# Antibody side chains against an HSP90-like ATPase domain

A tryptophan stands out from one strand of the target, and both antibody chains gather around its ring. The target is a histidine kinase/HSP90-like ATPase domain-containing protein from Pseudonocardiaceae, and the binder is an antibody Fv. Every structure and outcome here is computed, not measured.

Target sequence: MDRADVELTLAARPAHLSTVRAVAKAIARPLPGLAVDLVIAVDEACGTLIARARRHALLVCRFVRDGDSVRFRAQVRSSAVTVPDHRSLYWRVVSSVTDTVATWVDGDGLLHVELRCRA

Starting Fv: VH: EVQLVQSGAEVKKPGESLKISCKGSGYTFDSFFIGWVRQMPGKGLEWMGMIYPVWLHTYYSPSFQGQVTISADKSITTAYLQWSSLKASDTAMYYCARVDMNLNSTEPAPWGQGTLVTVSS VL: DIVMTQTPLSSPVTLGQPASISCRSSQSLVDIFGLNMLSWLQQRPGQPPRLLIYKASNGDSGVPDRFSGSGAGTDFTLKISRVEAEDVGVYYCMQVFVIPGTFGGGTKVEIK

The two are predicted to dock like this:
């Protein structure tokens, strides 16, 4: 229901972050200076989602390049546990390299993160 | 300046269809959720649903699922709320609101001015 | 569905005196980054709602500093340090972290 340029579906495990980083790098390649910021943002967001994912959840990632920016969205089926995130330092990192970042939970229990990096 | 401007008041009869609008300006329309809120006379606020125009995802509150249609046309930066067959109980004030989910945001989160819908015989 | 419970339902106050409004959510509003995703709205008579406080404690642009928000997790408070005549209206807590969102039942502030 959207115009993703690339969509990935992976097991929600840290071992798969290298694949997400590789795709982020490839998407950002035509945009000077953006690749480093996007890779950092995507890595931190996905790591946070994986930490909150249910057992055996899938991490679904979507990338859209729009002019001089890349928008990224990811989702997992989340655990019901609402524990303070000890990774709050990563929030400061993500916010420092993105111009927008959002998170929400939908009615089906999917936890979403969206971010945009602009050149 | 960020603005949401709603279509004018409507007086309708039961069974008629209706589509009201909410036009956004002064921001990147498809980057924010737009929500619709009902306020029945003398009552509180109720979320009806939300749409995210960039992804065209629409989320309805359970009591409104199947009762209304929420849509958007990003080419004219406009969101819509639509009934196929109005009931007298649909008499209410309807607001649209921009929902800013951006955790870094300092931007205003405006509400539309409201659209009064009156449904009576 | 997150249920938002506000107390009191009505808060008559003397001009210049403080007012305090409580909101309790049925589940935590802490997001994955540790932010408390709770907003407070004001609706003056005959007007659309207006955002006062976002992320539990941040005042929106142009909101007087006599309005302050506090709390975390499931328990939140809006305070008006000195109620003025223009503060008459209904105040709502609101969450949109679990979308499409929910409102509290509202608290009517009026001058006695």
């Amino acid at each position: 229901m959207d115009r993703a340029d690339v969509e990935l579906t992976l097991a929600a495990r840290p071992a798969h972050l290298s694949t997400v980083r590789a795709v982020a790098k490839a998407i950002a390649r035509p945009l000077p200076g953006l690749a480093v910021d996007l890779v950092i943002a995507v890595d931190e967001a996905c790591g946070t989602l994986i930490a909150r994912a249910r057992r055996h959840a899938l991490l679904v990632c979507r990338f859209v390049r729009d002019g001089d920016s890349v928008r990224f969205r990811a989702q997992v089926r989340s655990s019901a546990v609402t524990v303070p995130d000890h990774r709050s330092l990563y929030w400061r990192v993500v916010s420092s390299v993105t111009d927008t970042v959002a998170t929400w939970v939908d009615g089906d229990g999917l936890l979403h993160v969206e971010l945009r990096c602009r050149a | 300046e960020v603005q949401l401007v709603q279509s004018g008041a409507e007086v309708k009869k039961p069974g008629e269809s209706l589509k009201i609008s909410c036009k956004g300006s002064g921001y990147t329309f498809d980057s924010f959720f737009i929500g619709w809120v009902r306020q029945m006379p003398g009552k509180g606020l109720e979320w009806m649903g939300m749409i995210y125009p960039v992804w065209l995802h629409t989320y309805y509150s359970p009591s409104f699922q199947g009762q209304v249609t929420i849509s958007a046309d990003k080419s004219i930066t406009t969101a819509y709320l639509q009934w196929s067959s109005l009931k007298a109980s649909d008499t209410a004030m309807y607001y649209c609101a921009r929902v800013d989910m951006n955790l870094n945001s300092t931007e205003p989160a405006p509400w539309g001015q409201g659209t009064l819908v009156t449904v009576s015989s | 569905d997150i249920v938002m419970t506000q107390t009191p339902l009505s808060s008559p106050v003397t001009l210049g005196q403080p007012a305090s409004i409580s909101c309790r959510s049925s589940q935590s509003l802490v997001d994955i980054f540790g932010l408390n995703m709770l907003s407070w709205l004001q609706q003056r008579p005959g007007q659309p709602p207006r955002l006062l406080i976002y992320k539990a404690s941040n005042g929106d642009s142009g909101v007087p500093d006599r309005f302050s928000g506090s709390g975390a997790g499931t328990d939140f408070t809006l305070k008006i340090s000195r109620v003025e005549a223009e503060d008459v209206g209904v105040y709502y807590c609101m969450q949109v972290f679990v979308i499409p969102g929910t409102f509290g039942g509202g608290t009517k502030v009026e001058i006695k």

Numbering runs sequentially along each chain, not by an antibody convention. Each trial makes one swap in the template, the best design so far.

## 1. Heavy-chain Tyr59Asn

Can a small amide replace an aromatic ring in CDR-H2?

Result: The swap is computed to be unfavorable. Tyrosine rests against target Asp106, whereas the variant cannot be placed reliably. Asparagine may be too short to preserve that contact.

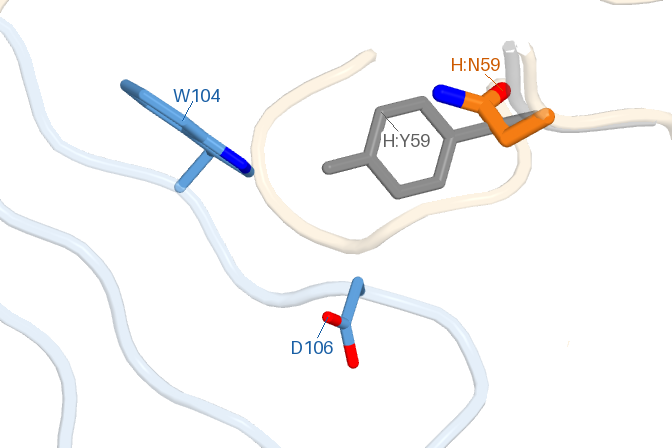
Heavy-chain Tyr59Asn overlaid on the earlier pose, with the old side chain gray, the new one orange, and target Trp104 and Asp106 blue. Only one of the repeated predictions is pictured each time, with dashes for its possible hydrogen bonds; the text goes by what most predictions agree on, which may be fewer bonds.

## 2. Light-chain Phe97Leu

What happens when a CDR-L3 ring becomes a smaller, branched hydrophobe?

Result: The modelled interface improves, and this variant becomes the template. Leucine gives up phenylalanine's packing against target Thr103, Trp104 and Val105 but keeps the backbone hydrogen bond to Val105. Elsewhere, heavy-chain Tyr59 gains a hydrogen bond to target Trp104, while heavy-chain Trp55 loses its bond to target Glu114. Less bulk may let the interface settle differently.

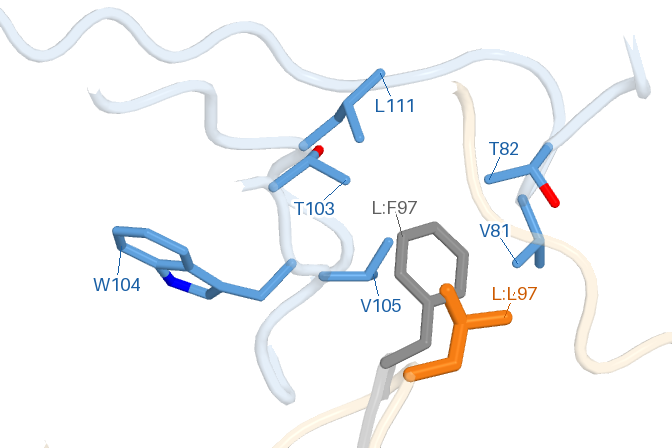
Light-chain Phe97Leu beside target Thr103, Trp104 and Val105.

## 3. Heavy-chain Trp55Tyr

Is one aromatic as good as another at this CDR-H2 position?

Result: Tyrosine underperforms by a wide margin in silico. Tryptophan lies against target Arg3, Arg62, Val64, Arg71, Arg73 and Glu114, while the variant has no dependable pose. Arginines often stack on aromatic faces, and a single ring probably covers too little of this patch.

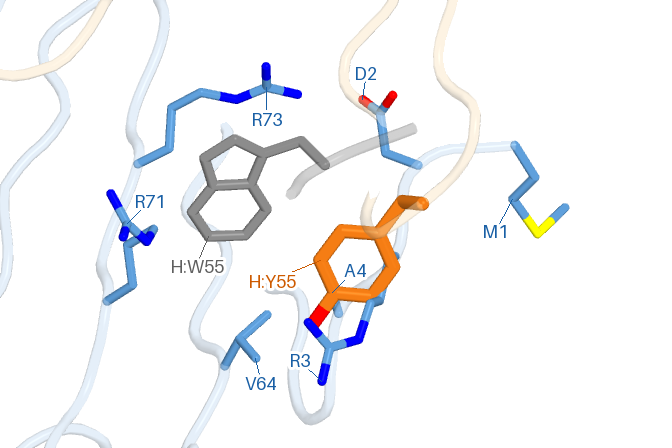
Heavy-chain Trp55Tyr overlaid on the earlier pose, near target Val64, Arg71 and Arg73.

## 4. Heavy-chain Trp55Val

Would a compact hydrophobe serve in the same place?

Result: The calculation strongly disfavors it. With the variant's placement uncertain, there are no new contacts to read. Valine could match target Val64 chemically, but presumably cannot span the surrounding arginines as tryptophan does.

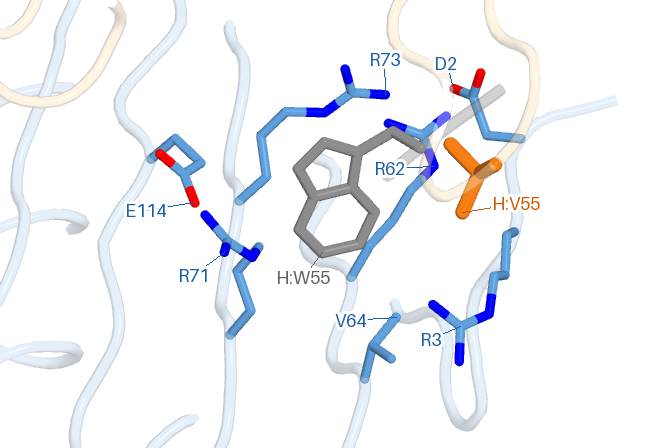
Heavy-chain Trp55Val overlaid on the earlier pose, near target Arg62, Val64 and Arg71.

## 5. Light-chain Ile32Phe

How does a larger hydrophobe fare at this CDR-L1 position?

Result: The modelled interface deteriorates sharply. Isoleucine nestles against target Thr48, Arg52 and Thr103, and no trustworthy arrangement emerges with phenylalanine. The rigid ring may be a poor fit for that space.

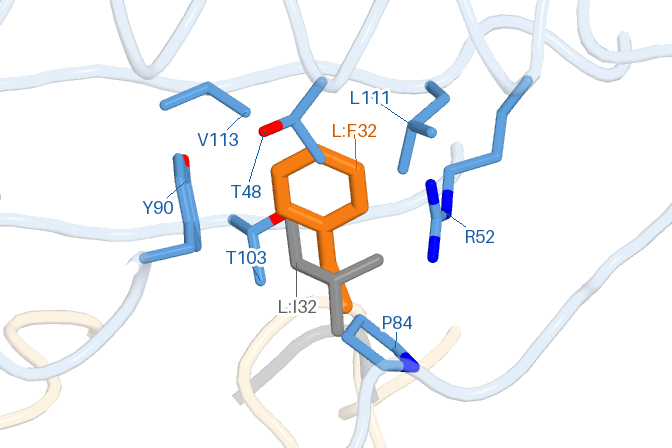
Light-chain Ile32Phe among target Thr48, Arg52, Thr103 and Leu111.

## 6. Heavy-chain His57Asp

What does a negative charge do at this point in CDR-H2?

Result: Aspartate far outperforms histidine in silico and enters the template. Histidine hydrogen-bonds to target Asp2 and Arg73; aspartate instead forms a salt bridge with Arg73. Heavy-chain Trp55 also regains its hydrogen bond to target Glu114. A carboxylate appears to complement this arginine-rich surface.

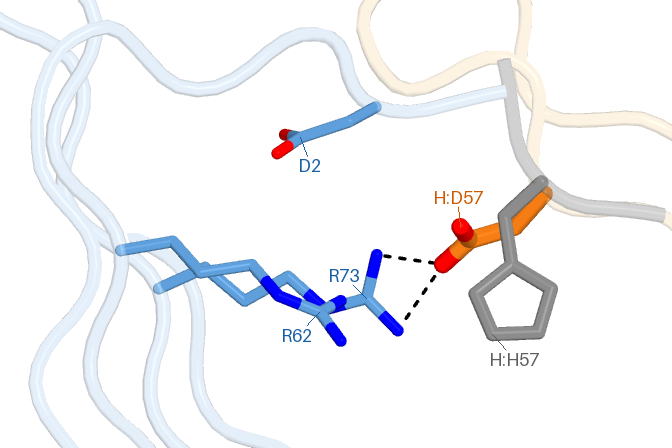
Heavy-chain His57Asp with target Asp2, Arg62 and Arg73.

## 7. Heavy-chain Trp55Glu

Does the same charge logic apply two residues away?

Result: The swap is computed to be highly unfavorable. Tryptophan covers target Arg62, Val64, Arg71 and Arg73 and hydrogen-bonds to Glu114; the glutamate variant finds no convincing pose. Taken with tyrosine and valine, this suggests a need for the broad indole that neither charge nor a smaller hydrophobe meets.

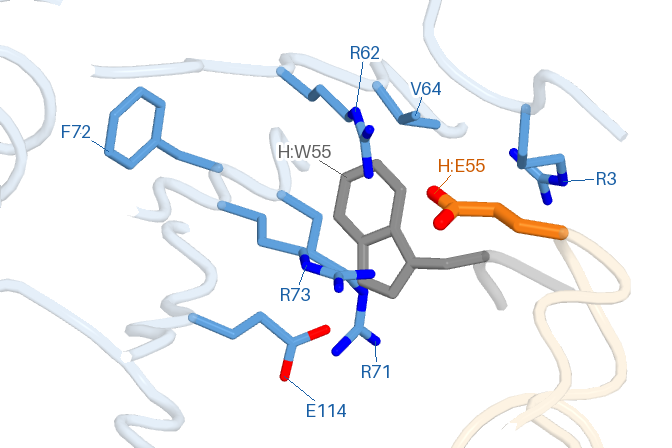
Heavy-chain Trp55Glu overlaid on the earlier pose, near target Arg71, Arg73 and Glu114.

## 8. Light-chain Ile32Asp

With target Arg52 nearby, is an acid preferable to isoleucine?

Result: Aspartate is heavily disfavored by the calculation. It still touches target Arg52 and Leu111 and adds a backbone hydrogen bond to Arg52, but forms no salt bridge and loses the packing on Thr103. Contacts shift elsewhere too, with heavy-chain Ser31 losing its hydrogen bond to target Arg71. The site probably prefers a fitted nonpolar group.

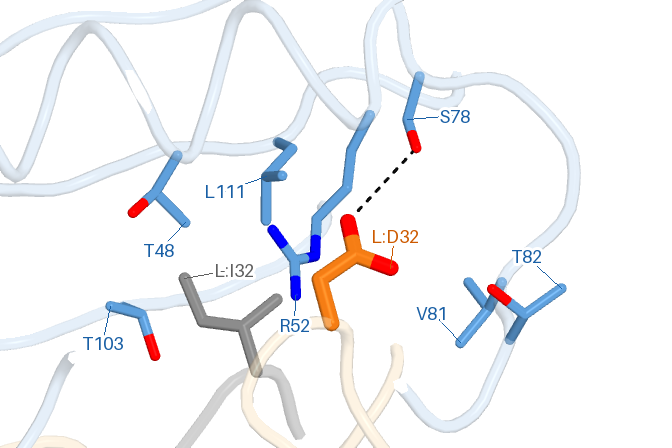
Light-chain Ile32Asp beside target Arg52, Thr103 and Leu111.

## 9. Light-chain Phe33Ile

Can the next CDR-L1 residue trade its ring for a branched chain?

Result: The variant underperforms badly in silico. Phenylalanine reaches target Trp91, Val101, Ala102 and Thr103, while isoleucine retains only Trp91. The backbone bond between light-chain Leu97 and target Val105 also disappears. The ring seems to be needed to span the target's helix and strand.

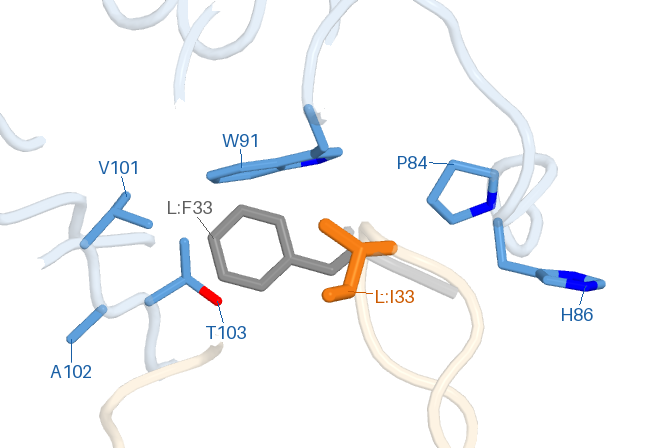
Light-chain Phe33Ile with target Trp91, Val101, Ala102 and Thr103.

## 10. Heavy-chain Met101Tyr

What if CDR-H3 presents an aromatic ring to target Trp104?

Result: The modelled interface deteriorates greatly. Methionine only grazes the target strand from Val101 to Trp104. Tyrosine does pack against Trp104, but heavy-chain Trp55 loses its hydrogen bond to target Glu114. These contacts do not fully explain so large a drop.

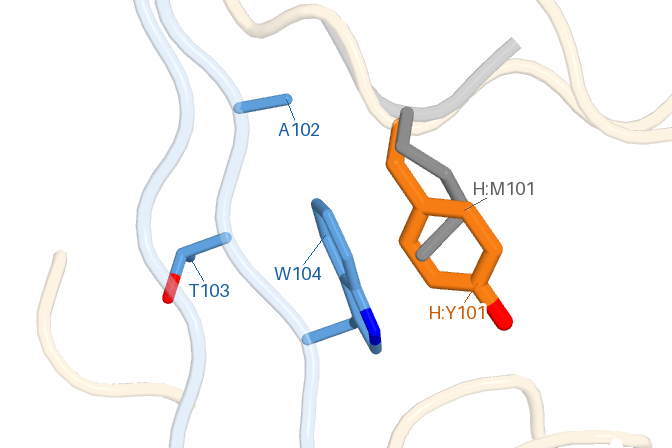
Heavy-chain Met101Tyr next to target Ala102, Thr103 and Trp104.

## 11. Light-chain Asp31Asn

Does it matter if a CDR-L1 residue keeps its shape but sheds its charge?

Result: Asparagine is favored by the calculation and joins the template. Both residues lean on target Thr103, so the contacts offer no explanation. One possibility is that a neutral amide costs less to shield from water.

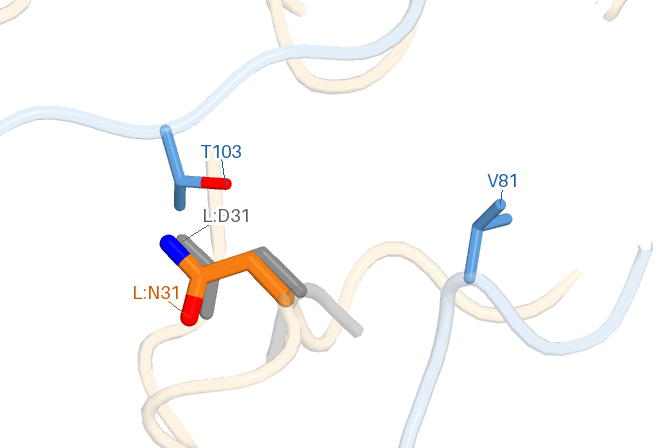
Light-chain Asp31Asn near target Val81 and Thr103.

## 12. Light-chain Leu35Phe

Would target Trp91 prefer an aromatic neighbor from CDR-L1?

Result: The swap is computed to be about neutral, so leucine stays. Either side chain contacts target Trp91. New contacts elsewhere, including a hydrogen bond from heavy-chain Asn104 to the backbone of target Thr98, bring no clear advantage.

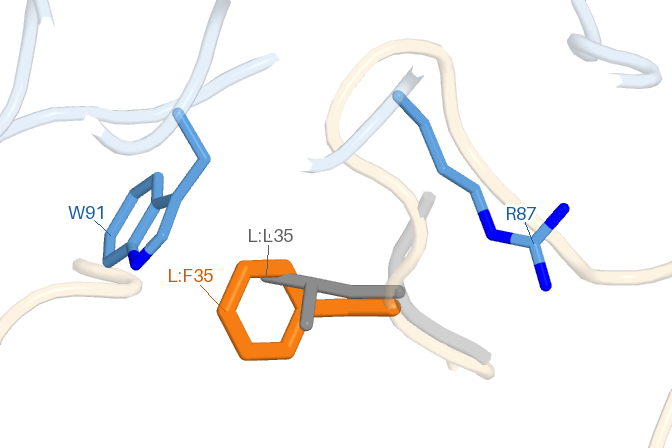
Light-chain Leu35Phe beside target Arg87 and Trp91.

## 13. Heavy-chain Asp57Phe

Could a ring engage the target's arginines in place of the acid?

Result: The calculation disfavors phenylalanine by a large margin. Salt bridges to target Arg62 and Arg73 give way to packing on Arg73 and Trp104. Heavy-chain Tyr59 loses its hydrogen bond to target Arg73, and heavy-chain Asp30 comes close to the like-charged target Asp66. As with histidine, other contacts seem a poor substitute for charge pairing.

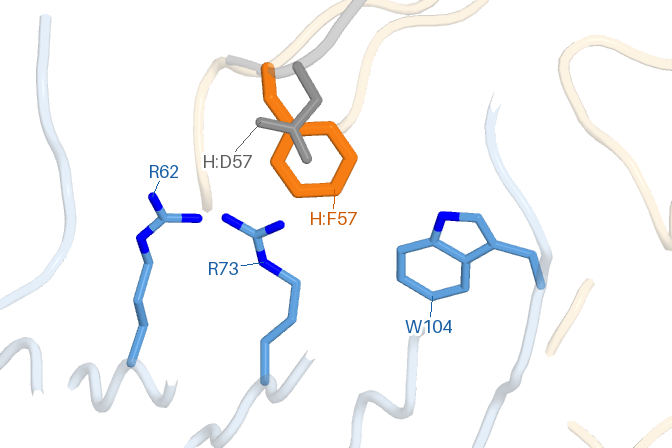
Heavy-chain Asp57Phe with target Arg62, Arg73 and Trp104.

## 14. Light-chain Gly59Arg

What follows from adding a long, positive side chain to CDR-L2?

Result: The modelled interface is essentially unchanged, and the template keeps glycine. Neither residue makes lasting contact with the target, which likely explains the indifference.

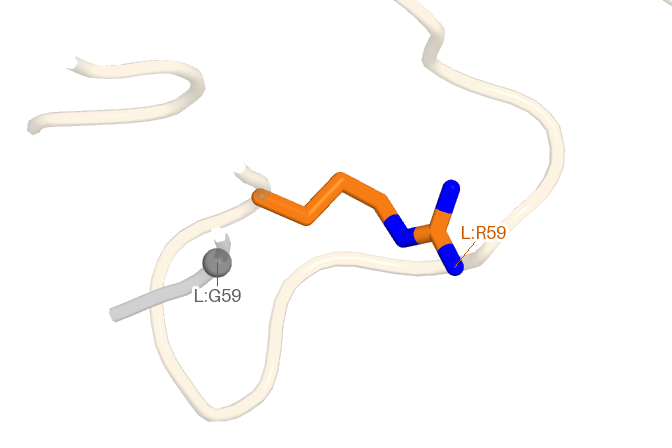
Light-chain Gly59Arg, with no target residue near enough to draw.

## 15. Heavy-chain Tyr59Arg

Is a positive charge a better partner for target Asp106?

Result: Arginine greatly underperforms in silico. Tyrosine packs against target Asp106 and hydrogen-bonds to Arg73 and Trp104. Arginine trades these for a salt bridge to Asp106, while sitting close to the positive Arg73. Repulsion may contribute, though the asparagine result suggests that losing tyrosine is itself costly.

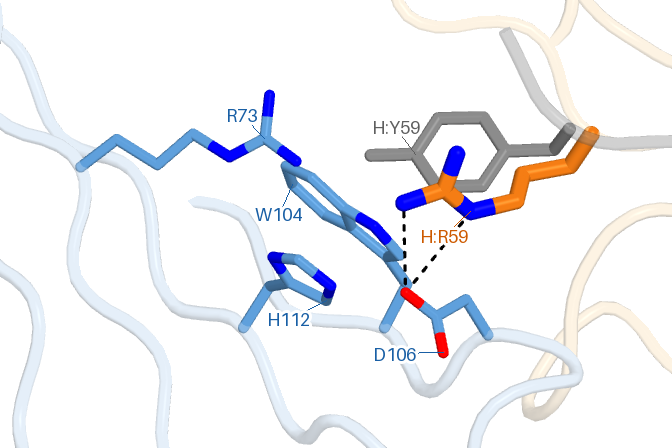
Heavy-chain Tyr59Arg among target Arg73, Trp104 and Asp106.

## 16. Heavy-chain Asn102Phe

How does a hydrophobic ring compare with an amide in CDR-H3?

Result: The two perform about equally in silico, and asparagine remains. Both touch target Thr100. Phenylalanine drops the hydrogen bond to the backbone of target Val101 and adds packing on Ala102, changes that plausibly cancel.

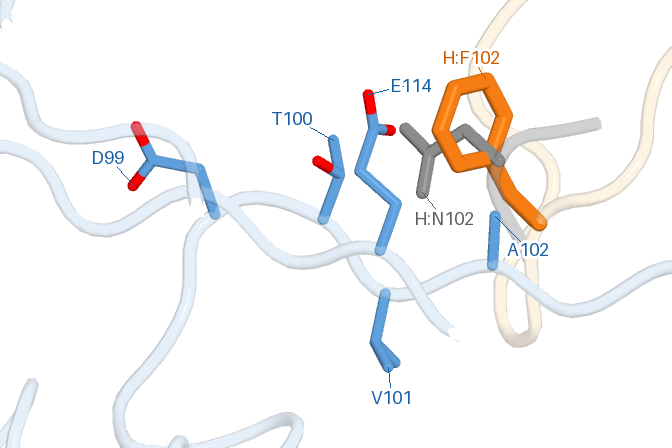
Heavy-chain Asn102Phe along target Thr100, Val101 and Ala102.

## 17. Light-chain Ile32Glu

Can an acid longer than aspartate make use of target Arg52?

Result: Glutamate is computed to be very unfavorable. It touches and hydrogen-bonds to target Thr103 but lacks isoleucine's contacts with Arg52, Val81 and Leu111. Since a ring and both acids fare poorly, shape and nonpolar character probably both matter here.

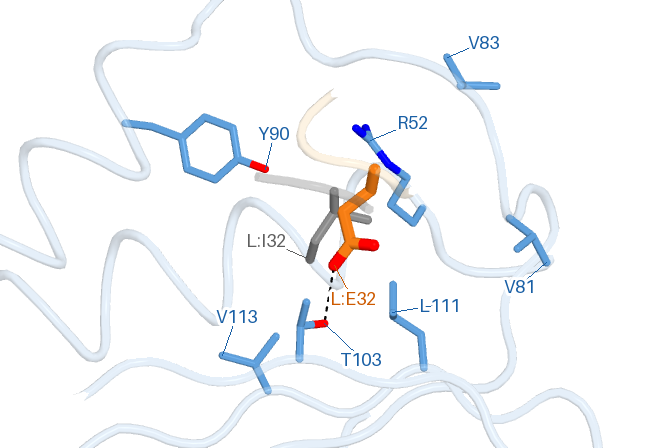
Light-chain Ile32Glu with target Arg52, Val81, Thr103 and Leu111.

## What the target wants

The best design carries heavy-chain His57Asp with light-chain Asp31Asn and Phe97Leu, and it far outperforms the starting Fv in silico.

Final Fv: VH: EVQLVQSGAEVKKPGESLKISCKGSGYTFDSFFIGWVRQMPGKGLEWMGMIYPVWLDTYYSPSFQGQVTISADKSITTAYLQWSSLKASDTAMYYCARVDMNLNSTEPAPWGQGTLVTVSS VL: DIVMTQTPLSSPVTLGQPASISCRSSQSLVNIFGLNMLSWLQQRPGQPPRLLIYKASNGDSGVPDRFSGSGAGTDFTLKISRVEAEDVGVYYCMQVLVIPGTFGGGTKVEIK

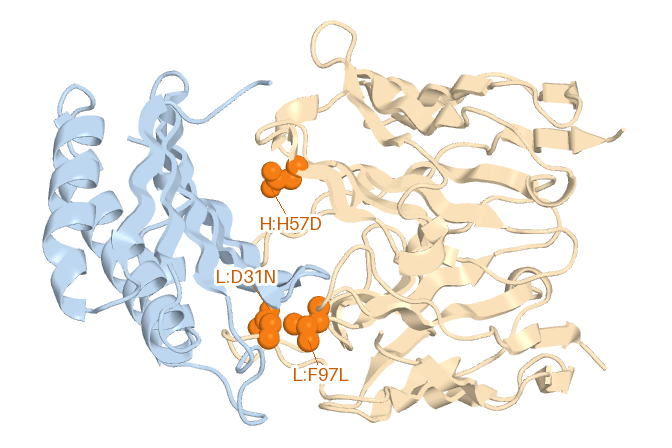
The final complex, with the target pale blue, the binder pale orange and side chains that differ from the start as orange spheres.

At the target's arginine-rich patch, the predictions favor a broad indole at heavy-chain 55, an aspartate at heavy-chain 57 to pair with target Arg62 and Arg73, and a hydrogen-bonding tyrosine at heavy-chain 59.

Around target Thr103, they favor a neutral amide at light-chain 31, a branched hydrophobe at light-chain 32 and a ring at light-chain 33 that also reaches target Trp91. Modelled backbone hydrogen bonds join heavy-chain Leu103 to target Val101, and light-chain Leu97 and Ile99 to target Val105. Beside that strand, leucine at light-chain 97 and methionine at heavy-chain 101 are preferred over the aromatics tried. Light-chain 35 and 59 and heavy-chain 102 tolerate their swaps without benefit.

The predictions argue against shrinking heavy-chain Trp55 or light-chain Phe33, and against replacing a well-packed side chain with a charged one merely because an opposite charge lies nearby.